The target was dihydroneopterin aldolase from Rhodospirillales.

Target sequence: MRIMDQKIILQRMVVDCQIGIHPHEKAGPQAITVDVTLGLSASLAAQNDDILTTVDYDQVWNGVHELVKARPYNLQETLCAAIAELCLALDNVDQVWVRTGKPDIYPDCESISYQLHALADAAAGS

Starting nanobody (VHH), numbered sequentially along the chain: QVQLVETGGGLVQPGGSLRLSCTASGFTNNKYVKTWYRQAPGKQRELVAVILILLGFTNYTDSVRGRFTISRDNTKNMVYLQMNSLKPEDTAVYYCNVNFSDSWGQGTQVTVSS

Structure prediction before any mutation:
Amino acid sequence: MRIMDQKIILQRMVVDCQIGIHPHEKAGPQAITVDVTLGLSASLAAQNDDILTTVDYDQVWNGVHELVKARPYNLQETLCAAIAELCLALDNVDQVWVRTGKPDIYPDCESISYQLHALADAAAGS
Amino acid sequence: QVQLVETGGGLVQPGGSLRLSCTASGFTNNKYVKTWYRQAPGKQRELVAVILILLGFTNYTDSVRGRFTISRDNTKNMVYLQMNSLKPEDTAVYYCNVNFSDSWGQGTQVTVSS
Repeated sequence: MRIMDQKIILQRMVVDCQIGIHPHEKAGPQAITVDVTLGLSASLAAQNDDILTTVDYDQVWNGVHELVKARPYNLQETLCAAIAELCLALDNVDQVWVRTGKPDIYPDCESISYQLHALADAAAGS
Repeated sequence: QVQLVETGGGLVQPGGSLRLSCTASGFTNNKYVKTWYRQAPGKQRELVAVILILLGFTNYTDSVRGRFTISRDNTKNMVYLQMNSLKPEDTAVYYCNVNFSDSWGQGTQVTVSS
């Protein structure tokens, strides 16, 4: 068996975040969704069922909650970039996909979302 | 193993300044997100400041914005918190952290009192 692609997905975290530029958005937090997909290093293999040989996604979950509580954001782009840097700081994470969504903006849209895909600088050389 | 050592706390008058330092060891690279937290008696530990190395920007909780500055020295693997215009409500034990982990040092006490 040859594993070609490994990901850890934190799917649809719902968090309260003060985000946006409109006056009603600055008045308080709103519920947003956060999706994070961690692209693992190609050389990573879980061995002996050992947490030290994989990615500690608790740090991602903790970091997302702390970043959204830290301060208001104007743009989803800024929050997504902060979450991406958090993820790429982890050992064994080569790339990340981050999406945030505002589900309550328009009555006929499920959500307004921003998504980015980021690579670790060393990923281009591996 | 990550080991964190906070220094630079002390007793200071309102309006005074302190500079906290954090030495972090046991890292395999220098990309770690670095943070400062504080915990006042009877309160939960709260985030104070974060530095994002790749984006090159900082973020602060509202109560300290404009008064506190987080910075780093990668050559010495140090992170700092410069605290200016200190107020009694800044009295707390201050902790540094990396990557929002569960690893904590003993912290450094900051007391702002006349």

All structures and effects on binding were computed with a model, and none was measured.

## Variant 1: Leu52→Lys and Asn99→Ser

The binder's Leu52, in CDR2, lay against target Ala82 and Glu85, while Asn99, in CDR3, only grazed target Gln59, Ala89 and Leu90. With Leu52→Lys and Asn99→Ser, the binder's predicted hold on the target loosened, and the starting sequence remained the working design.

The model could not place this variant with confidence. A charged lysine may have been a poor match for the surface around target Ala82, but its effect could not be separated from that of the serine.

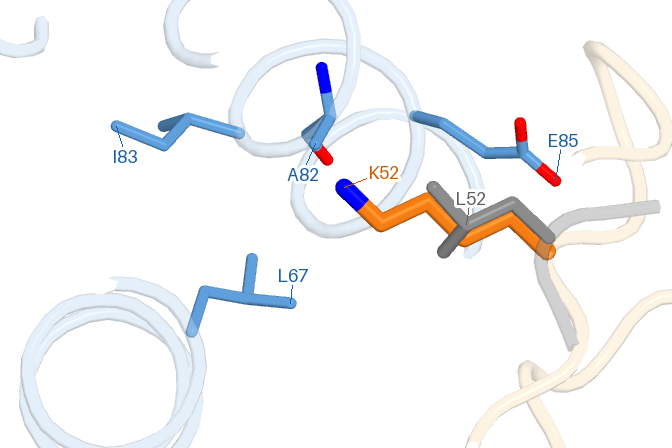
Leu52→Lys laid onto the earlier pose, with the old side chain in gray, the new one in orange, and target Leu67, Ala82, Ile83 and Glu85 in blue. In every panel, a dashed line is a polar contact in that particular model; the discussion ignores those that don't recur across predictions.

## Variant 2: Leu52→Asn

Leu52→Asn alone put a polar amide in place of the leucine beside target Ala82 and Glu85. The substitution weakened predicted affinity for the target and was dropped.

No reliable binding geometry emerged. Asparagine is fairly close to leucine in size and shape, so the loss of nonpolar surface against this target helix was the likely cause.

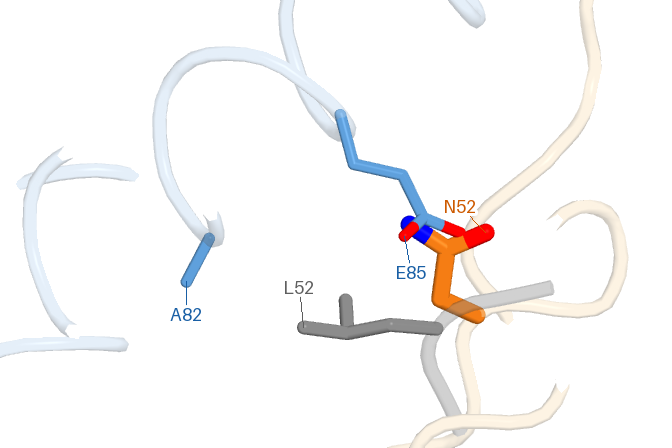
Leu52→Asn laid onto the earlier pose, beside target Ala82 and Glu85.

## Variant 3: Leu52→Phe

Leu52→Phe exchanged the same leucine, with its contacts to target Ala82 and Glu85, for a larger aromatic residue. Once the binder carried it, the complex was expected to form more readily, and this variant became the working design.

Phe52 kept both contacts and also reached target Leu67. Elsewhere, binder Leu55 traded its packing against target Glu85 for Ala82, binder Asn99 gained a hydrogen bond to the backbone of target Leu86, and binder Asn29 lost one to target Asp91. The ring probably filled a nonpolar space between the target's helices more completely, which would also fit the poorer results with lysine and asparagine.

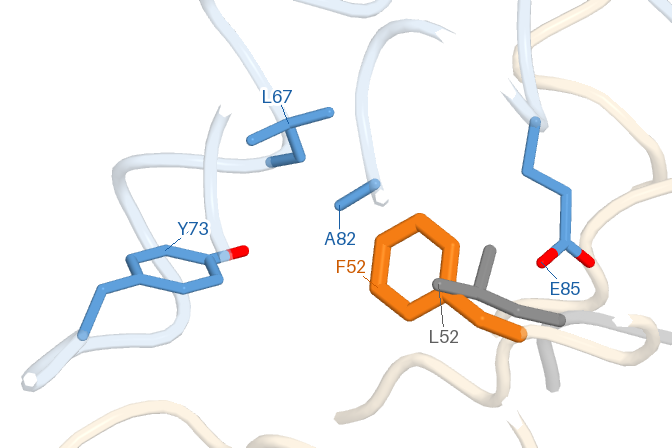
Leu52→Phe among target Leu67, Tyr73, Ala82 and Glu85.

## Variant 4: Tyr32→Phe

Tyr32→Phe removed the hydroxyl from a CDR1 tyrosine that rested on target Ala89. By the model's reckoning, this variant was a far weaker binder than the working design, so Tyr32 stayed.

The modelled complex was too uncertain to show new contacts. Phenylalanine should be able to pack against an alanine much as tyrosine does, so that contact did not explain the loss.

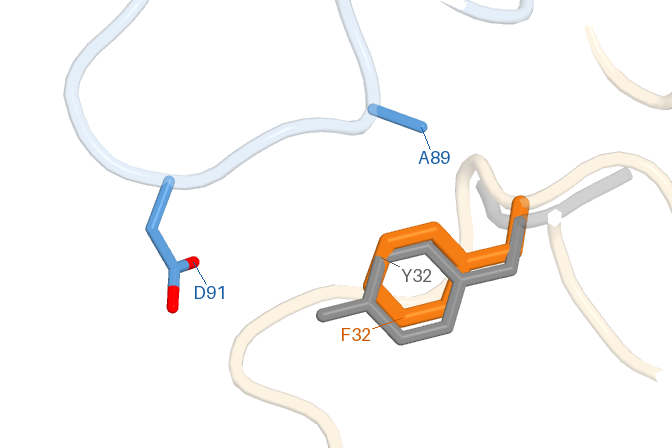
Tyr32→Phe near target Ala89 and Asp91.

## Variant 5: Phe57→Leu and Asn99→Leu

Phe57, in CDR2, sat against target Tyr73 and Thr78. Binder Asn99 hydrogen-bonded through its backbone to target Gln59 and through its side chain to the backbone of target Leu86. The variant carried Phe57→Leu and Asn99→Leu; computed affinity decreased sharply relative to the working design, and neither was kept.

The model found no convincing placement. Leucine offers neither a flat ring at position 57 nor a hydrogen-bonding amide at position 99, and either loss, or both, could have been responsible.

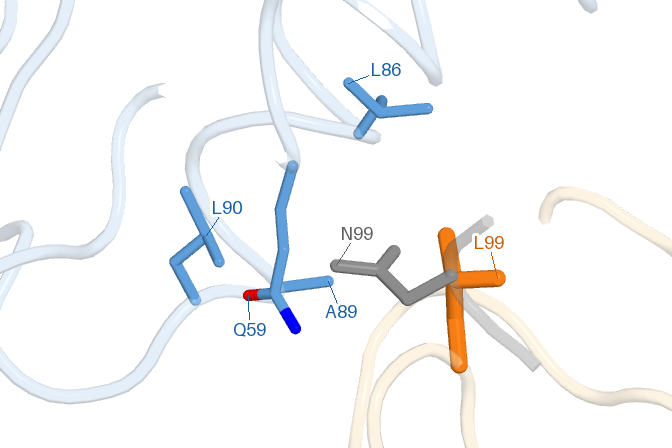
Asn99→Leu with target Gln59, Leu86, Ala89 and Leu90.

## Variant 6: Phe57→Gly

Phe57→Gly removed the entire side chain that met target Tyr73 and Thr78. With glycine there, the binder's modelled hold loosened greatly, and the working design kept Phe57.

New contacts could not be assigned. Losing the ring's packing at this edge of the site was a plausible cause, and glycine may also have made CDR2 more flexible and costlier to order on binding.

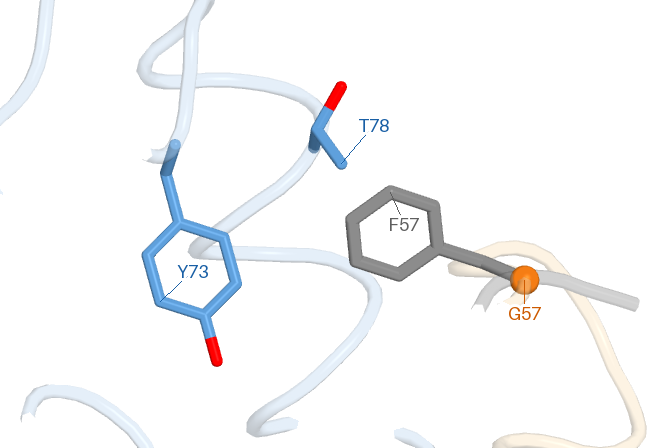
Phe57→Gly laid onto the earlier pose, next to target Tyr73 and Thr78.

## Variant 7: Leu55→Tyr

Leu55→Tyr enlarged a CDR2 residue that nestled against target Ala81 and Ala82 while its backbone hydrogen-bonded to target Glu85. This substitution greatly weakened predicted affinity and was not carried forward.

The variant had no dependable pose. Two alanines let a binder come close to a helix, and a long, rigid tyrosine may not have fitted without pushing the loop away from target Glu85.

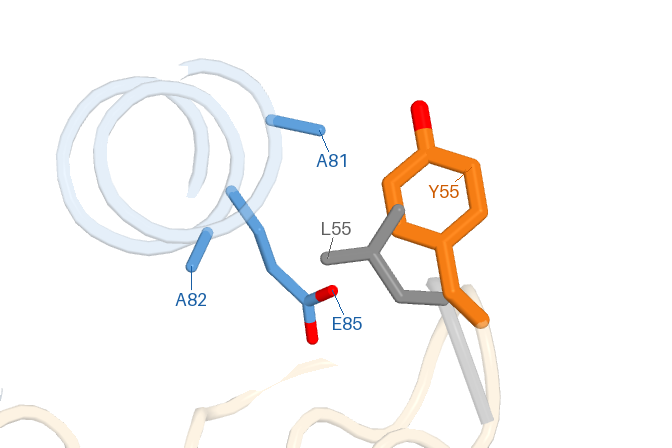
Leu55→Tyr laid onto the earlier pose, with target Ala81, Ala82 and Glu85.

## Variant 8: Phe100→Leu

Phe100, in CDR3, lay among target Gly63, Glu66, Leu67 and Leu86, with a hydrogen bond from its backbone to target Asn62. After Phe100→Leu, the complex was expected to form far less readily, and the working design was unchanged.

The model did not settle on a binding mode. A glycine in a helix, such as target Gly63, leaves a hollow that a flat ring can cover, and the smaller, branched leucine probably could not span it and still reach the target's leucines.

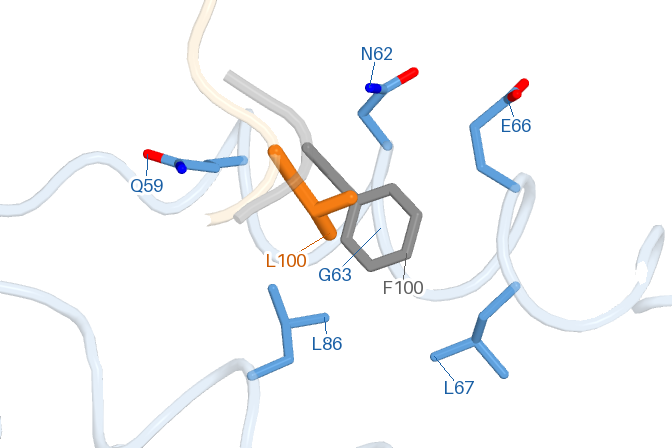
Phe100→Leu laid onto the earlier pose, among target Asn62, Gly63, Glu66, Leu67 and Leu86.

## Variant 9: Leu54→Val

Leu54→Val shortened a CDR2 residue that both leaned on target Glu85 and hydrogen-bonded to it through the binder's backbone. The model rated this variant a stronger binder than the working design, which it replaced.

Val54 made the same contacts as leucine, so they did not account for the gain. Valine branches close to the backbone and may have favored the loop shape needed around target Glu85.

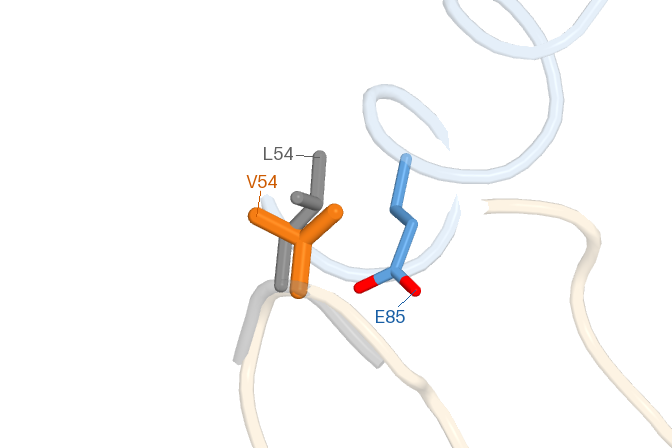
Leu54→Val beside target Glu85.

## Variant 10: Tyr32→Phe

Tyr32→Phe was next made in the design containing Val54, where the tyrosine still touched target Ala89. Predicted affinity decreased steeply relative to the working design, and the substitution was discarded.

As before, the binder could not be positioned reliably. The repeat suggested that the hydroxyl mattered, perhaps by supporting the binder's own loops, though no target contact established such a role.

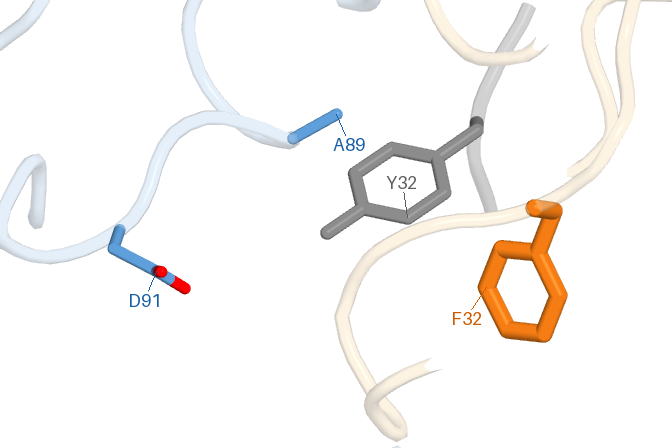
Tyr32→Phe alongside target Ala89 and Asp91.

## Variant 11: Phe100→Lys

Phe100→Lys put a flexible, positively charged side chain where the ring had touched target Gly63, Glu66, Leu67 and Leu86. With this substitution, the binder's computed hold became much looser, so Phe100 was retained.

There was no trustworthy structure to inspect. Although target Glu66 offered a possible charge partner, the results for lysine and leucine together suggested that this patch needed a broad aromatic surface.

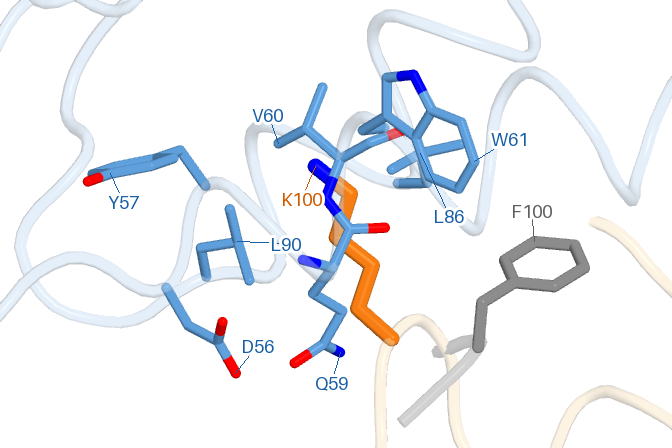
Phe100→Lys laid onto the earlier pose, with target residues including Gln59, Val60, Leu86 and Leu90.

## Variant 12: Val50→Arg

Val50→Arg placed a long, charged side chain at a CDR2 position that only brushed target Ala70. It severely weakened modelled affinity for the target, and Val50 stayed.

Arg50 formed a salt bridge with target Glu66, but the binder shifted, and its Tyr37 lost both a hydrogen bond and packing with that glutamate. Binder Val33 moved from target Leu86 to Ala89, while binder Phe52 and Asn99 picked up target Leu86 and Ala89, respectively. The new salt bridge apparently did not repay the disruption of the existing fit.

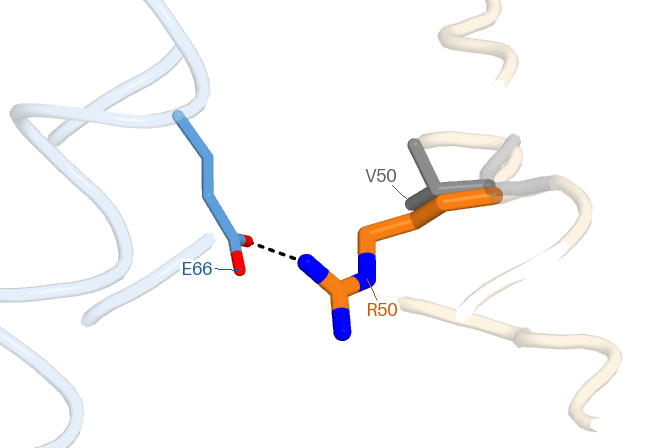
Val50→Arg and target Glu66, with the old binder laid onto the new pose.

## Variant 13: Thr28→Ser and Tyr32→Phe

In CDR1, Thr28 made only marginal contact with target Asp91, and Tyr32 lay against target Ala89. When the binder underwent Thr28→Ser and Tyr32→Phe, its complex was predicted to form much less readily. Neither substitution was adopted.

The bound arrangement was uncertain. Tyr32→Phe alone had already caused a large predicted loss in this working design, so it probably sufficed here. Serine did not rescue it, and its own effect remained unknown.

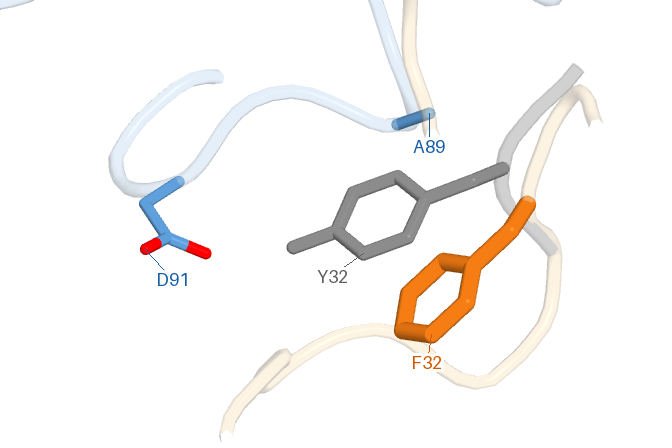
Tyr32→Phe shown with target Ala89 and Asp91.

## Variant 14: Asn99→Gln

Asn99→Gln lengthened a binder side chain by one methylene. The asparagine touched target Leu86 and hydrogen-bonded to that residue's backbone, while its own backbone bonded to target Gln59. By the model's estimate, the variant was a much weaker binder than the working design, and it was set aside.

No credible pose was obtained. Because glutamine retains the amide, reach was the likely problem: the longer side chain may have overshot the backbone of target Leu86 or crowded the interface.

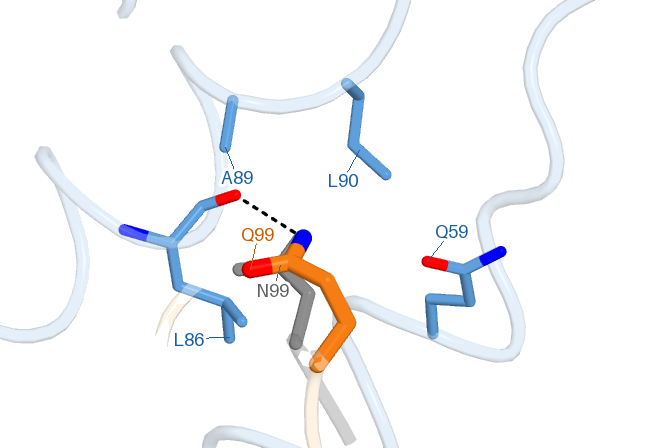
Asn99→Gln among target Gln59, Leu86, Ala89 and Leu90.

## Variant 15: Ile53→Leu

Ile53, in CDR2, hydrogen-bonded to target Glu85 through its backbone. This variant carried the isomeric substitution Ile53→Leu; predicted affinity fell far below that of the working design, which remained as it was.

The model could not locate the binder with any certainty. Leucine can make the same backbone bond, so the contacts gave no explanation, although moving the side-chain branch might have altered the loop's preferred shape.

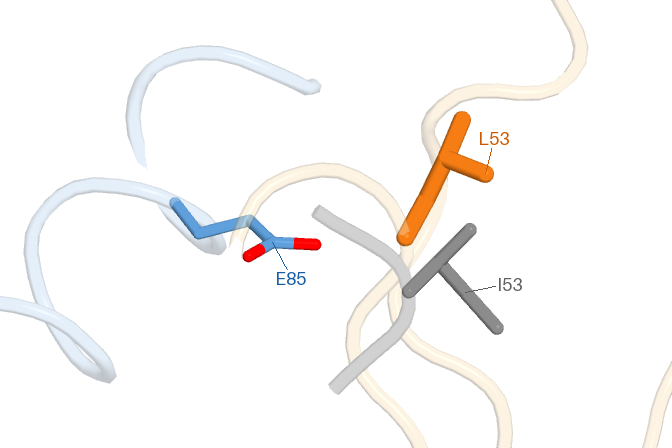
Ile53→Leu near target Glu85.

## Variant 16: Ile53→Pro and Thr58→Ser

Both substitutions fell in CDR2, where the backbone of Ile53 bonded to target Glu85 and Thr58 had no consistent target contact. With Ile53→Pro and Thr58→Ser, the binder's predicted hold tightened, and both entered the working design.

Proline has no backbone NH to donate, and Pro53 lost the hydrogen bond and only skimmed target Glu85. Binder Asn99 now bonded to target Gln59 through its side chain instead of its backbone, and binder Phe100 gained packing against target Asn62. Binder Tyr32 lost its packing with target Ala89, and binder Asn59 its hydrogen bond to the backbone of target Ala70.

Proline and isoleucine both restrict the backbone more than leucine does, so a stiffer loop would fit both results at position 53. However, neither substitution was tested alone, and the gain could only be credited to the pair.

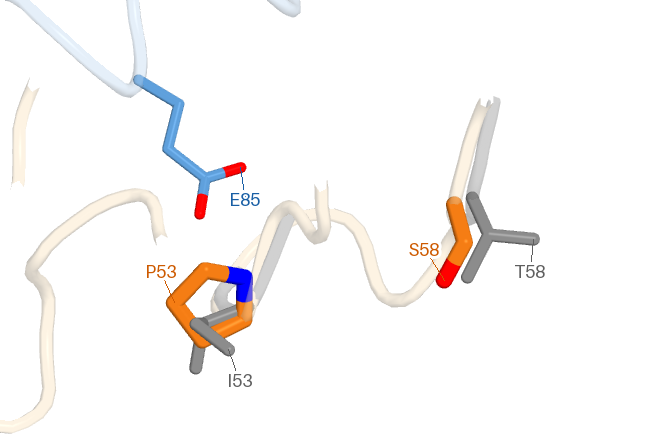
Ile53→Pro and Thr58→Ser, with target Glu85.

## Variant 17: Ser101→Thr

Ser101→Thr added a methyl group to a CDR3 residue resting against target Gln59. The substitution left predicted affinity about as it was, and the working design kept Ser101.

Thr101 made only glancing contact with target Gln59. Binder Asn99 returned to bonding that glutamine through its backbone, and binder Phe100 lost its packing against target Asn62. These small rearrangements seemed to matter little.

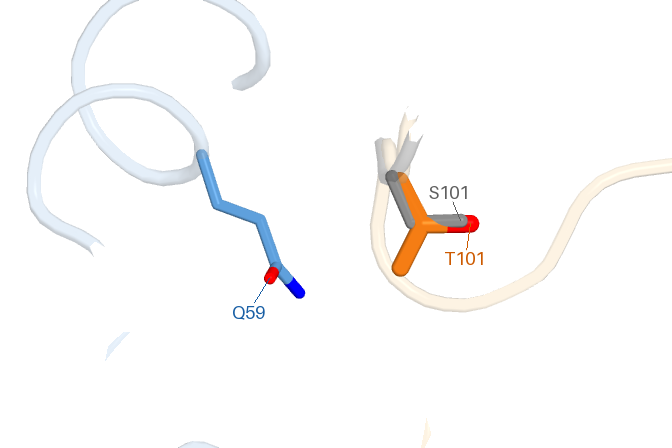
Ser101→Thr beside target Gln59.

## The resulting design

The best design was variant 16, which carried Leu52→Phe, Ile53→Pro, Leu54→Val and Thr58→Ser. It was predicted to bind far better than the starting nanobody, and its interface was modelled with confidence.

Final sequence: QVQLVETGGGLVQPGGSLRLSCTASGFTNNKYVKTWYRQAPGKQRELVAVIFPVLGFSNYTDSVRGRFTISRDNTKNMVYLQMNSLKPEDTAVYYCNVNFSDSWGQGTQVTVSS

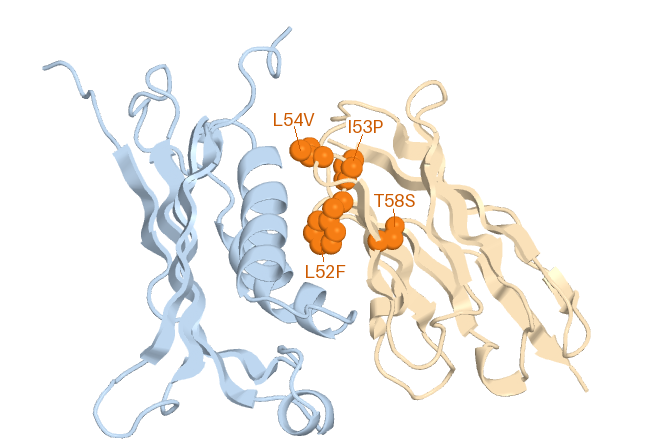
The whole final complex, with the target in pale blue, the binder in pale orange and the side chains that differ from the start as orange spheres.

## What the predictions favored

The predictions favored aromatic binder residues on and beside the target's helices: Phe100 over target Gly63, Glu66, Leu67 and Leu86, Phe52 against target Leu67, Ala82 and Glu85, and Phe57 against target Tyr73 and Thr78. They also favored aliphatic Val54 and Leu55, whose backbones bonded to target Glu85, the Pro53 and Ser58 pair, and the short amide of Asn99 between target Gln59 and Leu86. In the framework, Tyr37 hydrogen-bonded to target Glu66 and Asp62 formed a salt bridge with target Arg71, though neither was varied.

On the binder, the predictions argued against a polar residue at 52, loss of the ring at 57 or 100, tyrosine at 55, leucine at 53, a longer amide at 99 and removal of the Tyr32 hydroxyl. They also disfavored arginine at 50, where a new salt bridge came at the expense of established contacts.